Researcher: The target is a plasmid stabilization protein from Alphaproteobacteria, with this sequence: MPRILRRPLFVEDLYATWTFIASDNESAANHLLSELEDRYRMLAELPQLGTRRFNRYPSLRLFPFRRYLIIYQPLDTGDGIELIRLLHAARDYRRFFDD

The starting design is a 94-residue minibinder: SELEELKALVKGLNEKAAVSPDEEVLEYAKETASKIKSRWVKESYLVYFIVQVVDSEGRAIAKRFALSVLEALKAAGDNGVFDLLKMYVDVEFN

Computed backbone of the complex, before any changes:
Amino acid sequence: MPRILRRPLFVEDLYATWTFIASDNESAANHLLSELEDRYRMLAELPQLGTRRFNRYPSLRLFPFRRYLIIYQPLDTGDGIELIRLLHAARDYRRFFDD
Amino acid sequence: SELEELKALVKGLNEKAAVSPDEEVLEYAKETASKIKSRWVKESYLVYFIVQVVDSEGRAIAKRFALSVLEALKAAGDNGVFDLLKMYVDVEFN
């Protein structure tokens, strides 16, 4: 089974995302987190699915999920991933891109 | 399972790309994606296709291929997959 590490900021991003959606529809927020977990478990099995888009952080990969971007990196040990951030594509992603 | 389906599709794409010109791989990817029933599997497959084109051919070719995939999705009425992939393409290439 692959290892999945979660950075504190990723956990904070999850909480913020859940809270934003749950204020309107708690069931939808719970479903999103469940789907998201399925997605990053897939990334742990296939770490190379995401694009390397971050010149300053060459190990970081980006994979889309609904209106969000999962920022992660393969573990150096090759047995999983580390989840870095969950960013909203329309609001947050520009701060991660260097030109 | 969806994961096992995706693993098989990724392997098939890699094998096709190893022996075929880029334009044949593009049409193979579009044809293969049109048969995928799970939205999640289709989205993941097409994102992976674009990643592989970036890695092997560079960003200009990958953008052209991604636009071709978006046209096929729009023509097929696959609006959910189109919307996700359109957002991804905008992030990657604009």
């Amino acid at each position: 089974m692959p290892r999945i590490l979660r950075r504190p900021l990723f956990v904070e991003d999850l909480y913020a995302t859940w809270t934003f959606i749950a204020s309107d529809n708690e069931s939808a927020a719970n479903h999103l987190l469940s789907e998201l977990e399925d997605r990053y478990r897939m990334l742990a099995e296939l770490p190379q699915l995401g694009t390397r888009r971050f010149n300053r952080y060459p190990s970081l990969r980006l994979f889309p999920f609904r209106r969000y971007l999962i920022i992660y990196q393969p573990l150096d040990t090759g047995d999983g991933i580390e989840l870095i951030r969950l960013l909203h594509a329309a609001r947050d992603y520009r701060r991660f891109f260097d030109d | 399972s969806e994961l096992e389906e995706l693993k098989a599709l990724v392997k098939g794409l890699n094998e096709k790309a190893a022996v075929s010109p880029d334009e044949e791989v593009l049409e193979y990817a579009k044809e293969t994606a049109s048969k995928i029933k799970s939205r999640w599997v289709k989205e993941s497959y097409l994102v992976y296709f674009i990643v592989q084109v970036v890695d092997s051919e560079g960003r200009a070719i990958a953008k052209r291929f991604a636009l071709s995939v978006l046209e096929a999705l729009k023509a097929a009425g696959d609006n959910g997959v189109f919307d996700l992939l359109k957002m991804y393409v905008d992030v990657e290439f604009n």

How does it sit on the target?

Modeller: Mainly through three helices; I call target residues "target", and all others are the binder's. On helix 1, L3 lies against target M42 and E45, L6 touches target L46, and K7 forms a salt bridge with target E45. On helix 3, W40, V47, Y48 and V51 cover a surface that includes target M42, F63 and the loop from L49 to T51. On helix 5, L84, M87, V91 and E92 surround Y88, which hydrogen-bonds to target T51. Every structure and outcome here is computed, with no experimental confirmation.

Researcher: Would V51->E + L84->E be a step backward for this binder?

Modeller: Yes, predicted binding worsens sharply, so the start remains the running best. V51 rests on target G50 and T51, and L84 on target P64, whereas the mutant cannot be placed reliably. Burying carboxylates without compensating partners is a plausible cost, though either substitution could be responsible.

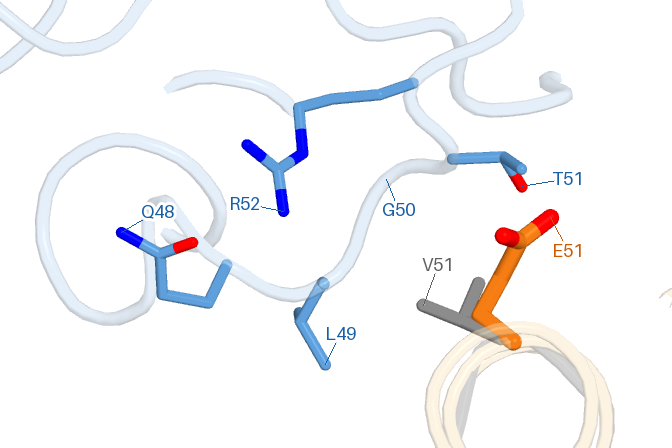
V51->E laid onto the starting pose beside target Q48 to R52, with the old side chain gray, the new one orange and target residues blue. Dashes in these pictures mark polar contacts in a single prediction; only those that persist from model to model count as bonds in the text.

Researcher: How does E92->W change affinity for the target?

Modeller: It probably lowers it, according to the prediction. E92, on helix 5, lies against target T51, and with tryptophan there is no dependable binding arrangement. The large, rigid indole may not fit beside that loop.

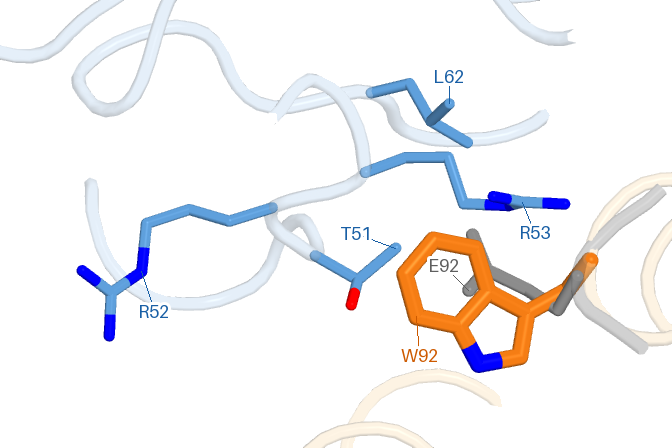
E92->W near target T51, R52, R53 and L62.

Researcher: Is this binder improved by W40->V + Y48->G?

Modeller: It appears so in the prediction, and this mutant becomes the running best. V40 still reaches target R39 and M42, as the tryptophan does, while G48 gives up nearly all of the tyrosine's contact with target L49. Shedding bulk may let helix 3 settle more comfortably, but the contacts alone do not explain the gain or say which substitution supplies it.

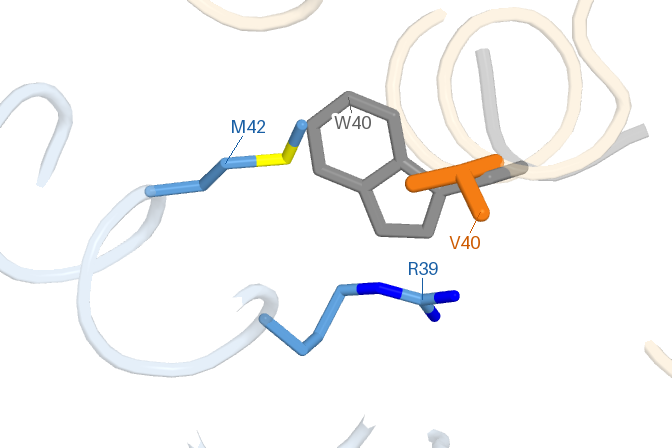
W40->V beside target R39 and M42.

Researcher: Describe the binding consequence of the L3->K + N94->D mutant.

Modeller: Decline, and the predicted drop is large. L3 sits against target M42 and E45, while N94, at the binder's tail, only grazes target R94. The mutant has no trustworthy pose. Lysine may be a poor neighbour for the methionine, but its effect cannot be separated from the aspartate's.

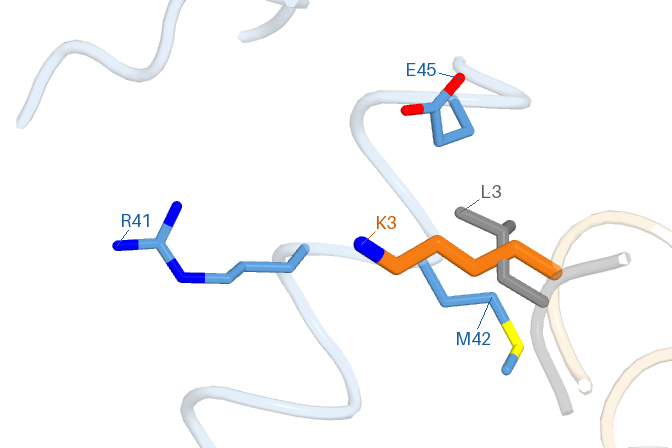
L3->K with target R41, M42 and E45.

Researcher: Would R59->K + D90->G set the binder back?

Modeller: Yes, modelled binding is far worse, with no settled placement. R59, on helix 4, is close to the likewise positive target R53, and lysine keeps that charge. D90 has no consistent target contact, so the interface offers little explanation. Glycine might destabilize helix 5, since its flexibility makes helix formation more costly.

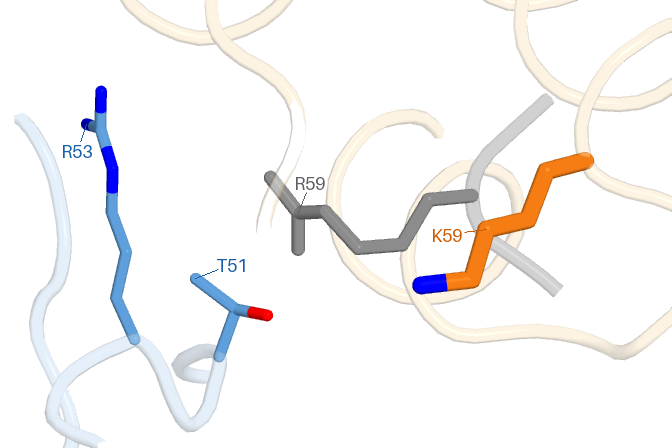
R59->K near target T51 and R53.

Researcher: What does Y88->H do to affinity?

Modeller: It is predicted to lower it greatly. Y88 hydrogen-bonds to target T51 and rests against target L62 and P64. Histidine touches target T51 and P64 but loses both the hydrogen bond and target L62, and nearby M87 loses contact with target L69. The smaller, more polar ring seems unable to span this site.

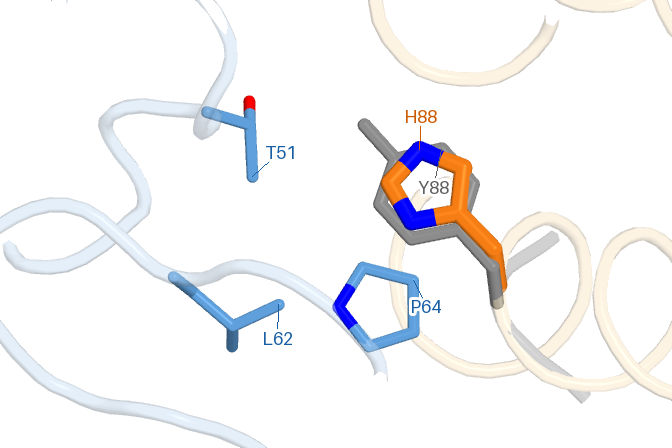
Y88->H among target T51, L62 and P64.

Researcher: Is the binder improved by L3->F + S44->Y?

Modeller: It appears not; computed binding falls steeply, and no clear complex emerges. S44, on helix 3, lightly brushes target R39, M42, L49 and F63, so a tyrosine there could crowd the interface. Phenylalanine also adds bulk where L3 meets target M42 and E45, and may share the blame.

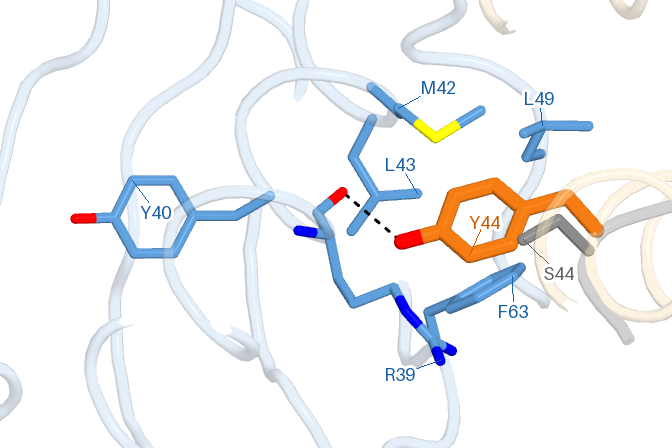
S44->Y facing target R39, M42, L49 and F63.

Researcher: What follows for binding from I50->A + E92->L?

Modeller: Improvement, as modelled, so both join the running best. Position 50 has no lasting target contact in either form. Like the glutamate, L92 touches target T51 and makes a backbone hydrogen bond to target R53. Elsewhere, Y88 gains target L69 and a hydrogen bond to the backbone of target L62, and L6 reaches target M42. In exchange, L3 leaves target M42, M87 leaves target L69, and E43 loses a salt bridge with target R39. An uncharged leucine may help helix 5 seat itself, although A50 could contribute indirectly.

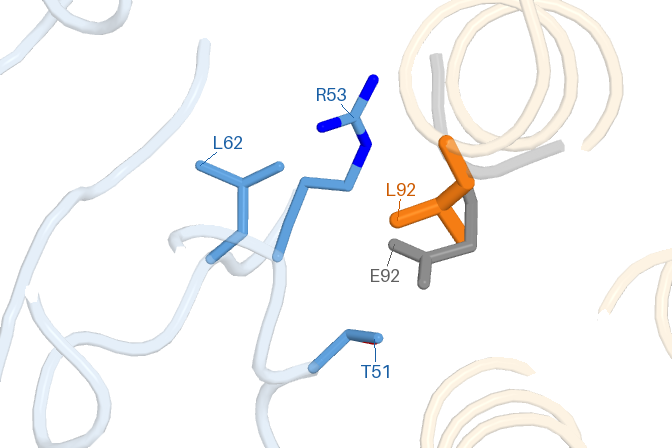
E92->L beside target T51, R53 and L62.

Researcher: Would V51->S be a step backward?

Modeller: No, a large predicted step forward, and S51 is carried into the running best. Valine simply leans on target G50 and T51. Serine stays against target T51, hydrogen-bonds to it, and also bonds to the backbone of target L49, G50 and T51. A small hydroxyl-bearing side chain seems well matched to the loop's exposed peptide groups. In addition, D55 gains a salt bridge with target R61, Y88 settles against target T51, and L3 regains target M42.

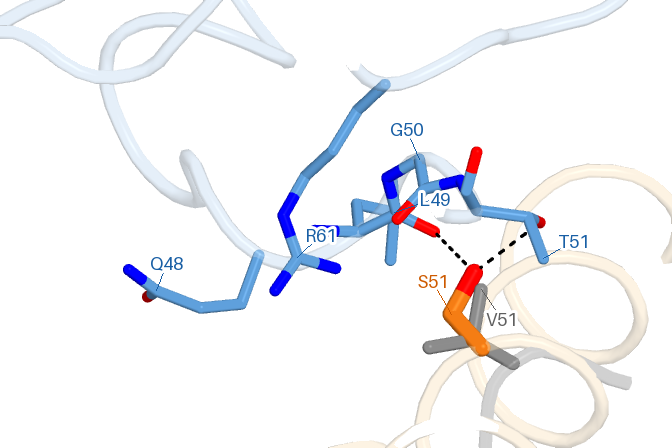
V51->S with target Q48, L49, G50, T51 and R61.

Researcher: How does S44->D + R59->K change affinity?

Modeller: Expected affinity drops a long way. D44 trades the serine's contact with target F63 for a salt bridge to target R39, while K59 keeps a positive charge near target R53. V40 loses target R39, and V91 loses its backbone hydrogen bond to target R53. The new salt bridge may not repay the cost of a charge beside a hydrophobic patch, though the lysine's share is unknown.

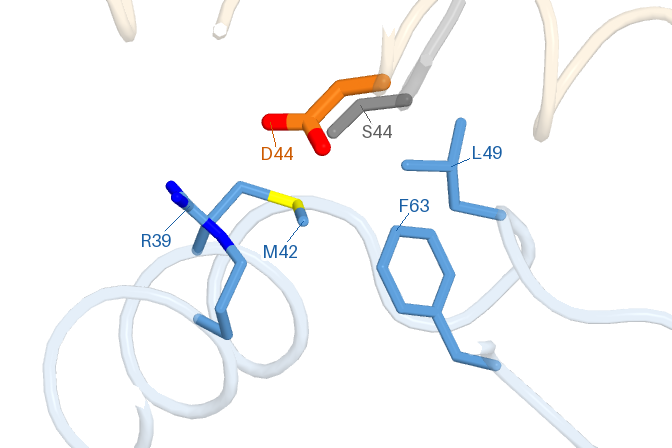
S44->D near target R39, M42, L49 and F63.

Researcher: Does L3->N improve the binder?

Modeller: It appears not; predicted binding is about the same, and the running best keeps leucine. Asparagine still touches target M42 and now hydrogen-bonds to target E45. S44 picks up target M42, but E4 comes near the like charge of target E45. These shifts may cancel, and position 3 apparently need not be hydrophobic.

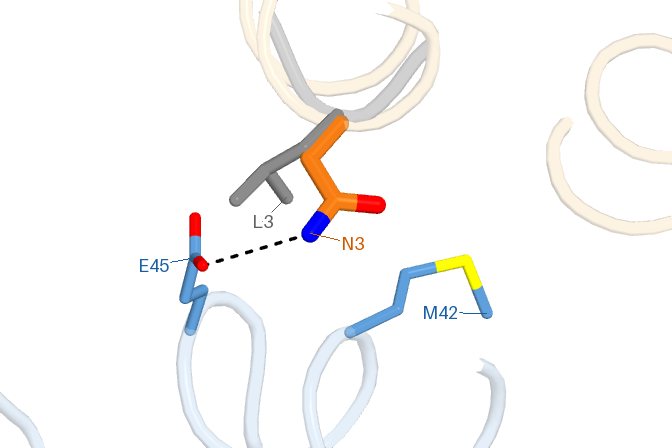
L3->N beside target M42 and E45.

Researcher: Give the binding consequence of F49->Y.

Modeller: None, or nearly none, in the prediction, so F49 stays. Although it lies on helix 3, neither ring engages the target steadily, which probably leaves the added hydroxyl with nothing to contribute.

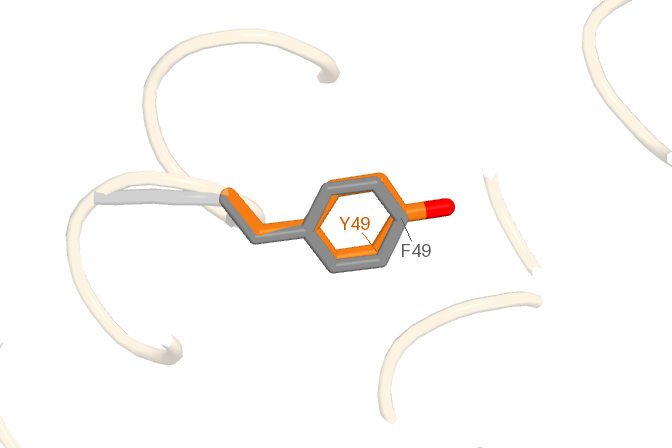
F49->Y, with no target residue close enough to be drawn.

Researcher: Would Y88->I be a setback?

Modeller: Yes, a severe one for modelled binding. In the running best, Y88 nestles among target T51, L62, F63, P64 and L69, hydrogen-bonding to target T51 and the backbone of target L62. The isoleucine mutant has no reliable pose. As with histidine, a shorter side chain seems inadequate, even when it is hydrophobic.

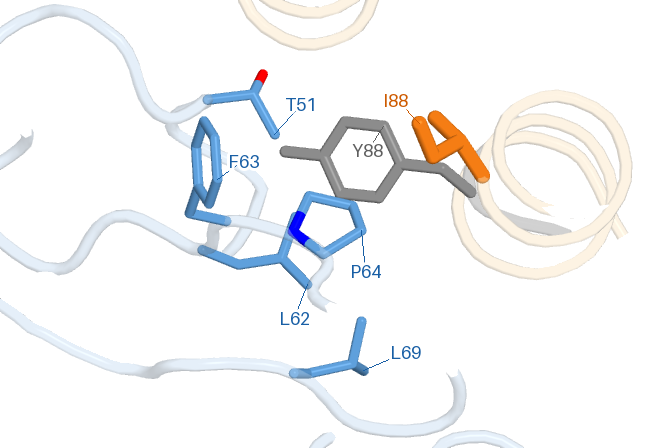
Y88->I among target T51, L62, F63, P64 and L69.

Researcher: How does V54->I + R59->M affect affinity?

Modeller: It probably leaves it unchanged, going by the prediction, and neither is kept. I54 touches target T51 just as valine does. M59 lies against target R53 without the charge repulsion, but Y88 loses target F63 and V91 loses its backbone hydrogen bond to target R53, perhaps offsetting any benefit.

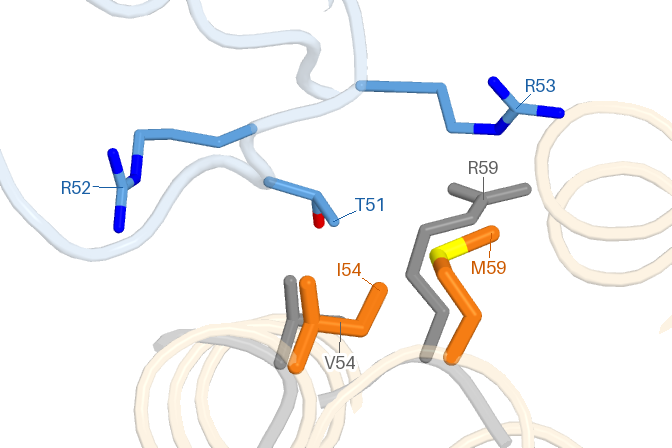
V54->I + R59->M near target T51, R52 and R53.

Researcher: Is the binder improved by M87->E + Y88->F?

Modeller: It appears not; computed binding is much weaker and the placement becomes uncertain. Phenylalanine keeps the ring of Y88 but lacks its hydrogen-bonding hydroxyl, while glutamate puts a charge where M87 meets the nonpolar target A89. Either could hurt, so this does not establish that the hydroxyl is essential.

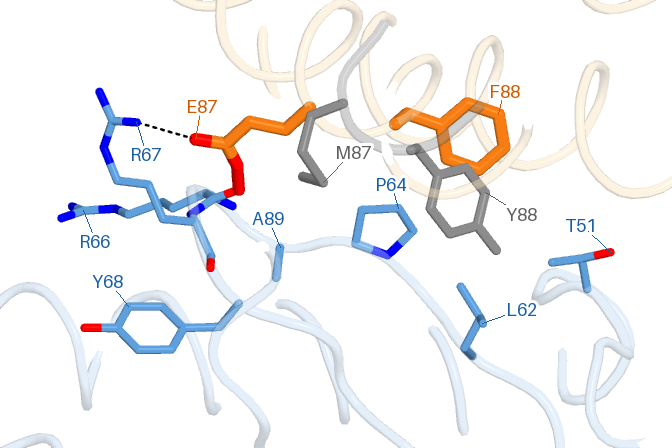
M87->E + Y88->F with target T51, L62, P64, R66 and A89.

Researcher: What verdict describes the effect of S51->N + V91->D on binding?

Modeller: Decline, predicted to be steep, with no credible pose to inspect. Asparagine may be too large to reproduce the serine's hydrogen bonds with the target loop. Aspartate, meanwhile, brings charge to the spot where V91 lies against target L69 and Y93. Their effects cannot be told apart.

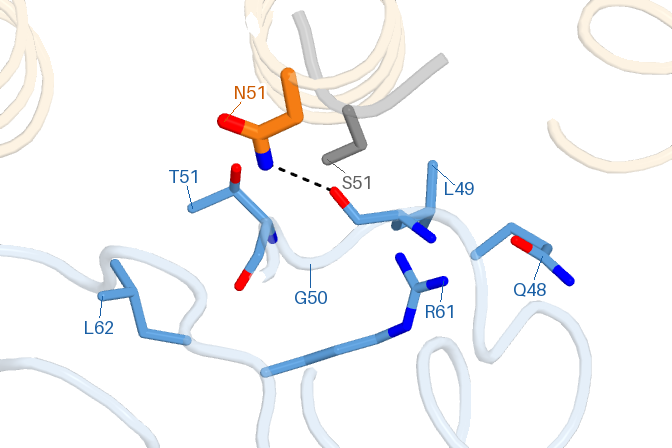
S51->N beside target Q48 to T51, R61 and L62.

Researcher: Would D55->E + R59->E be a step backward?

Modeller: No, the prediction is more like standing still, and the running best holds. D55 forms salt bridges with target R52 and R61, whereas E55 keeps only the former. E59 turns repulsion from target R53 into a salt bridge, but Y88 loses packing against target T51 and F63, and V91 its backbone hydrogen bond to target R53. The gains and losses seem to balance.

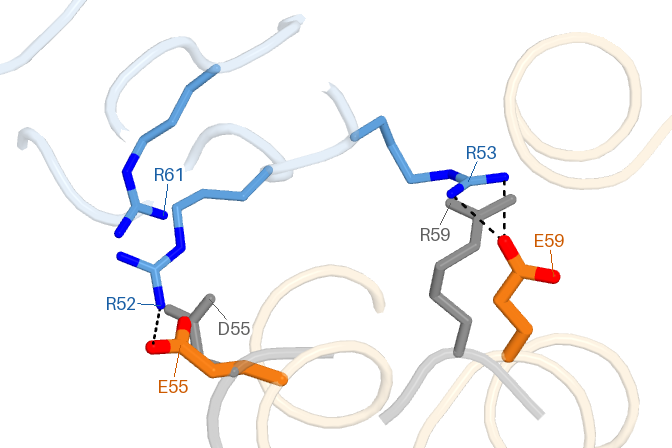
D55->E + R59->E facing target R52, R53 and R61.

Researcher: How does K7->R + L92->W change affinity for the target?

Modeller: It is expected to lower it substantially, and the mutant finds no convincing position. K7 pairs with target E45 and touches target L46, which arginine could in principle also do. L92 sits against target T51. Tryptophan is the likelier culprit, since it also hurts alone at position 92, but arginine is not cleared.

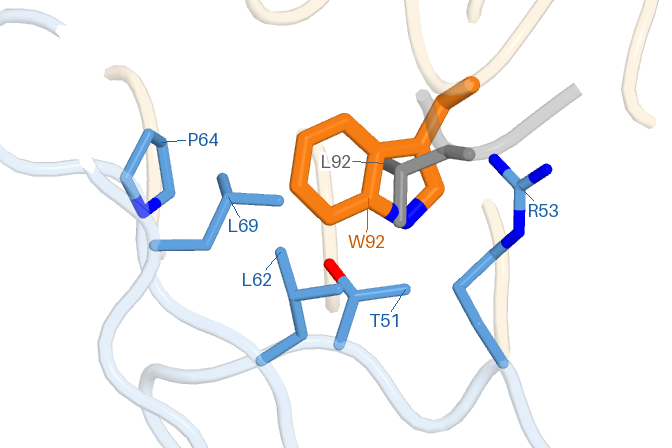
L92->W near target T51, R53, L62, P64 and L69.

Researcher: Which design is best overall?

Modeller: The one carrying W40->V + Y48->G + I50->A + V51->S + E92->L. It is predicted to bind far better than the start, with a confidently modelled interface.

Its sequence is: SELEELKALVKGLNEKAAVSPDEEVLEYAKETASKIKSRVVKESYLVGFASQVVDSEGRAIAKRFALSVLEALKAAGDNGVFDLLKMYVDVLFN

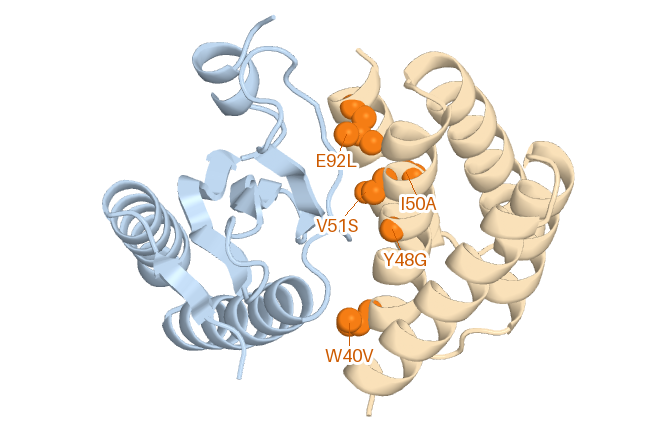
The whole final complex, with the target pale blue, the binder pale orange and side chains that differ from the start as orange spheres.

Researcher: What does this target want from a binder?

Modeller: The predictions most clearly favor serine at 51, small enough to hydrogen-bond into the target's L49 to T51 loop, and tyrosine at 88, combining ring packing with hydrogen bonds to target T51 and L62. Around them, the favored design sets nonpolar V47, L84, M87, V91 and L92 against the target, with K7 and D55 supplying salt bridges. Smaller residues at 40 and 48 are favored as a pair, as are A50 and L92. Position 3 tolerates asparagine, and removing the positive charge at 59 brings no net gain in the pairs considered.

The predictions argue against histidine or isoleucine at 88 and tryptophan at 92. Less certainly, because the evidence comes from paired substitutions, they also discourage bulk or charge at 44, larger polar side chains at 51, glycine at 90, and acidic residues at 84, 87 or 91 on the nonpolar face of helix 5.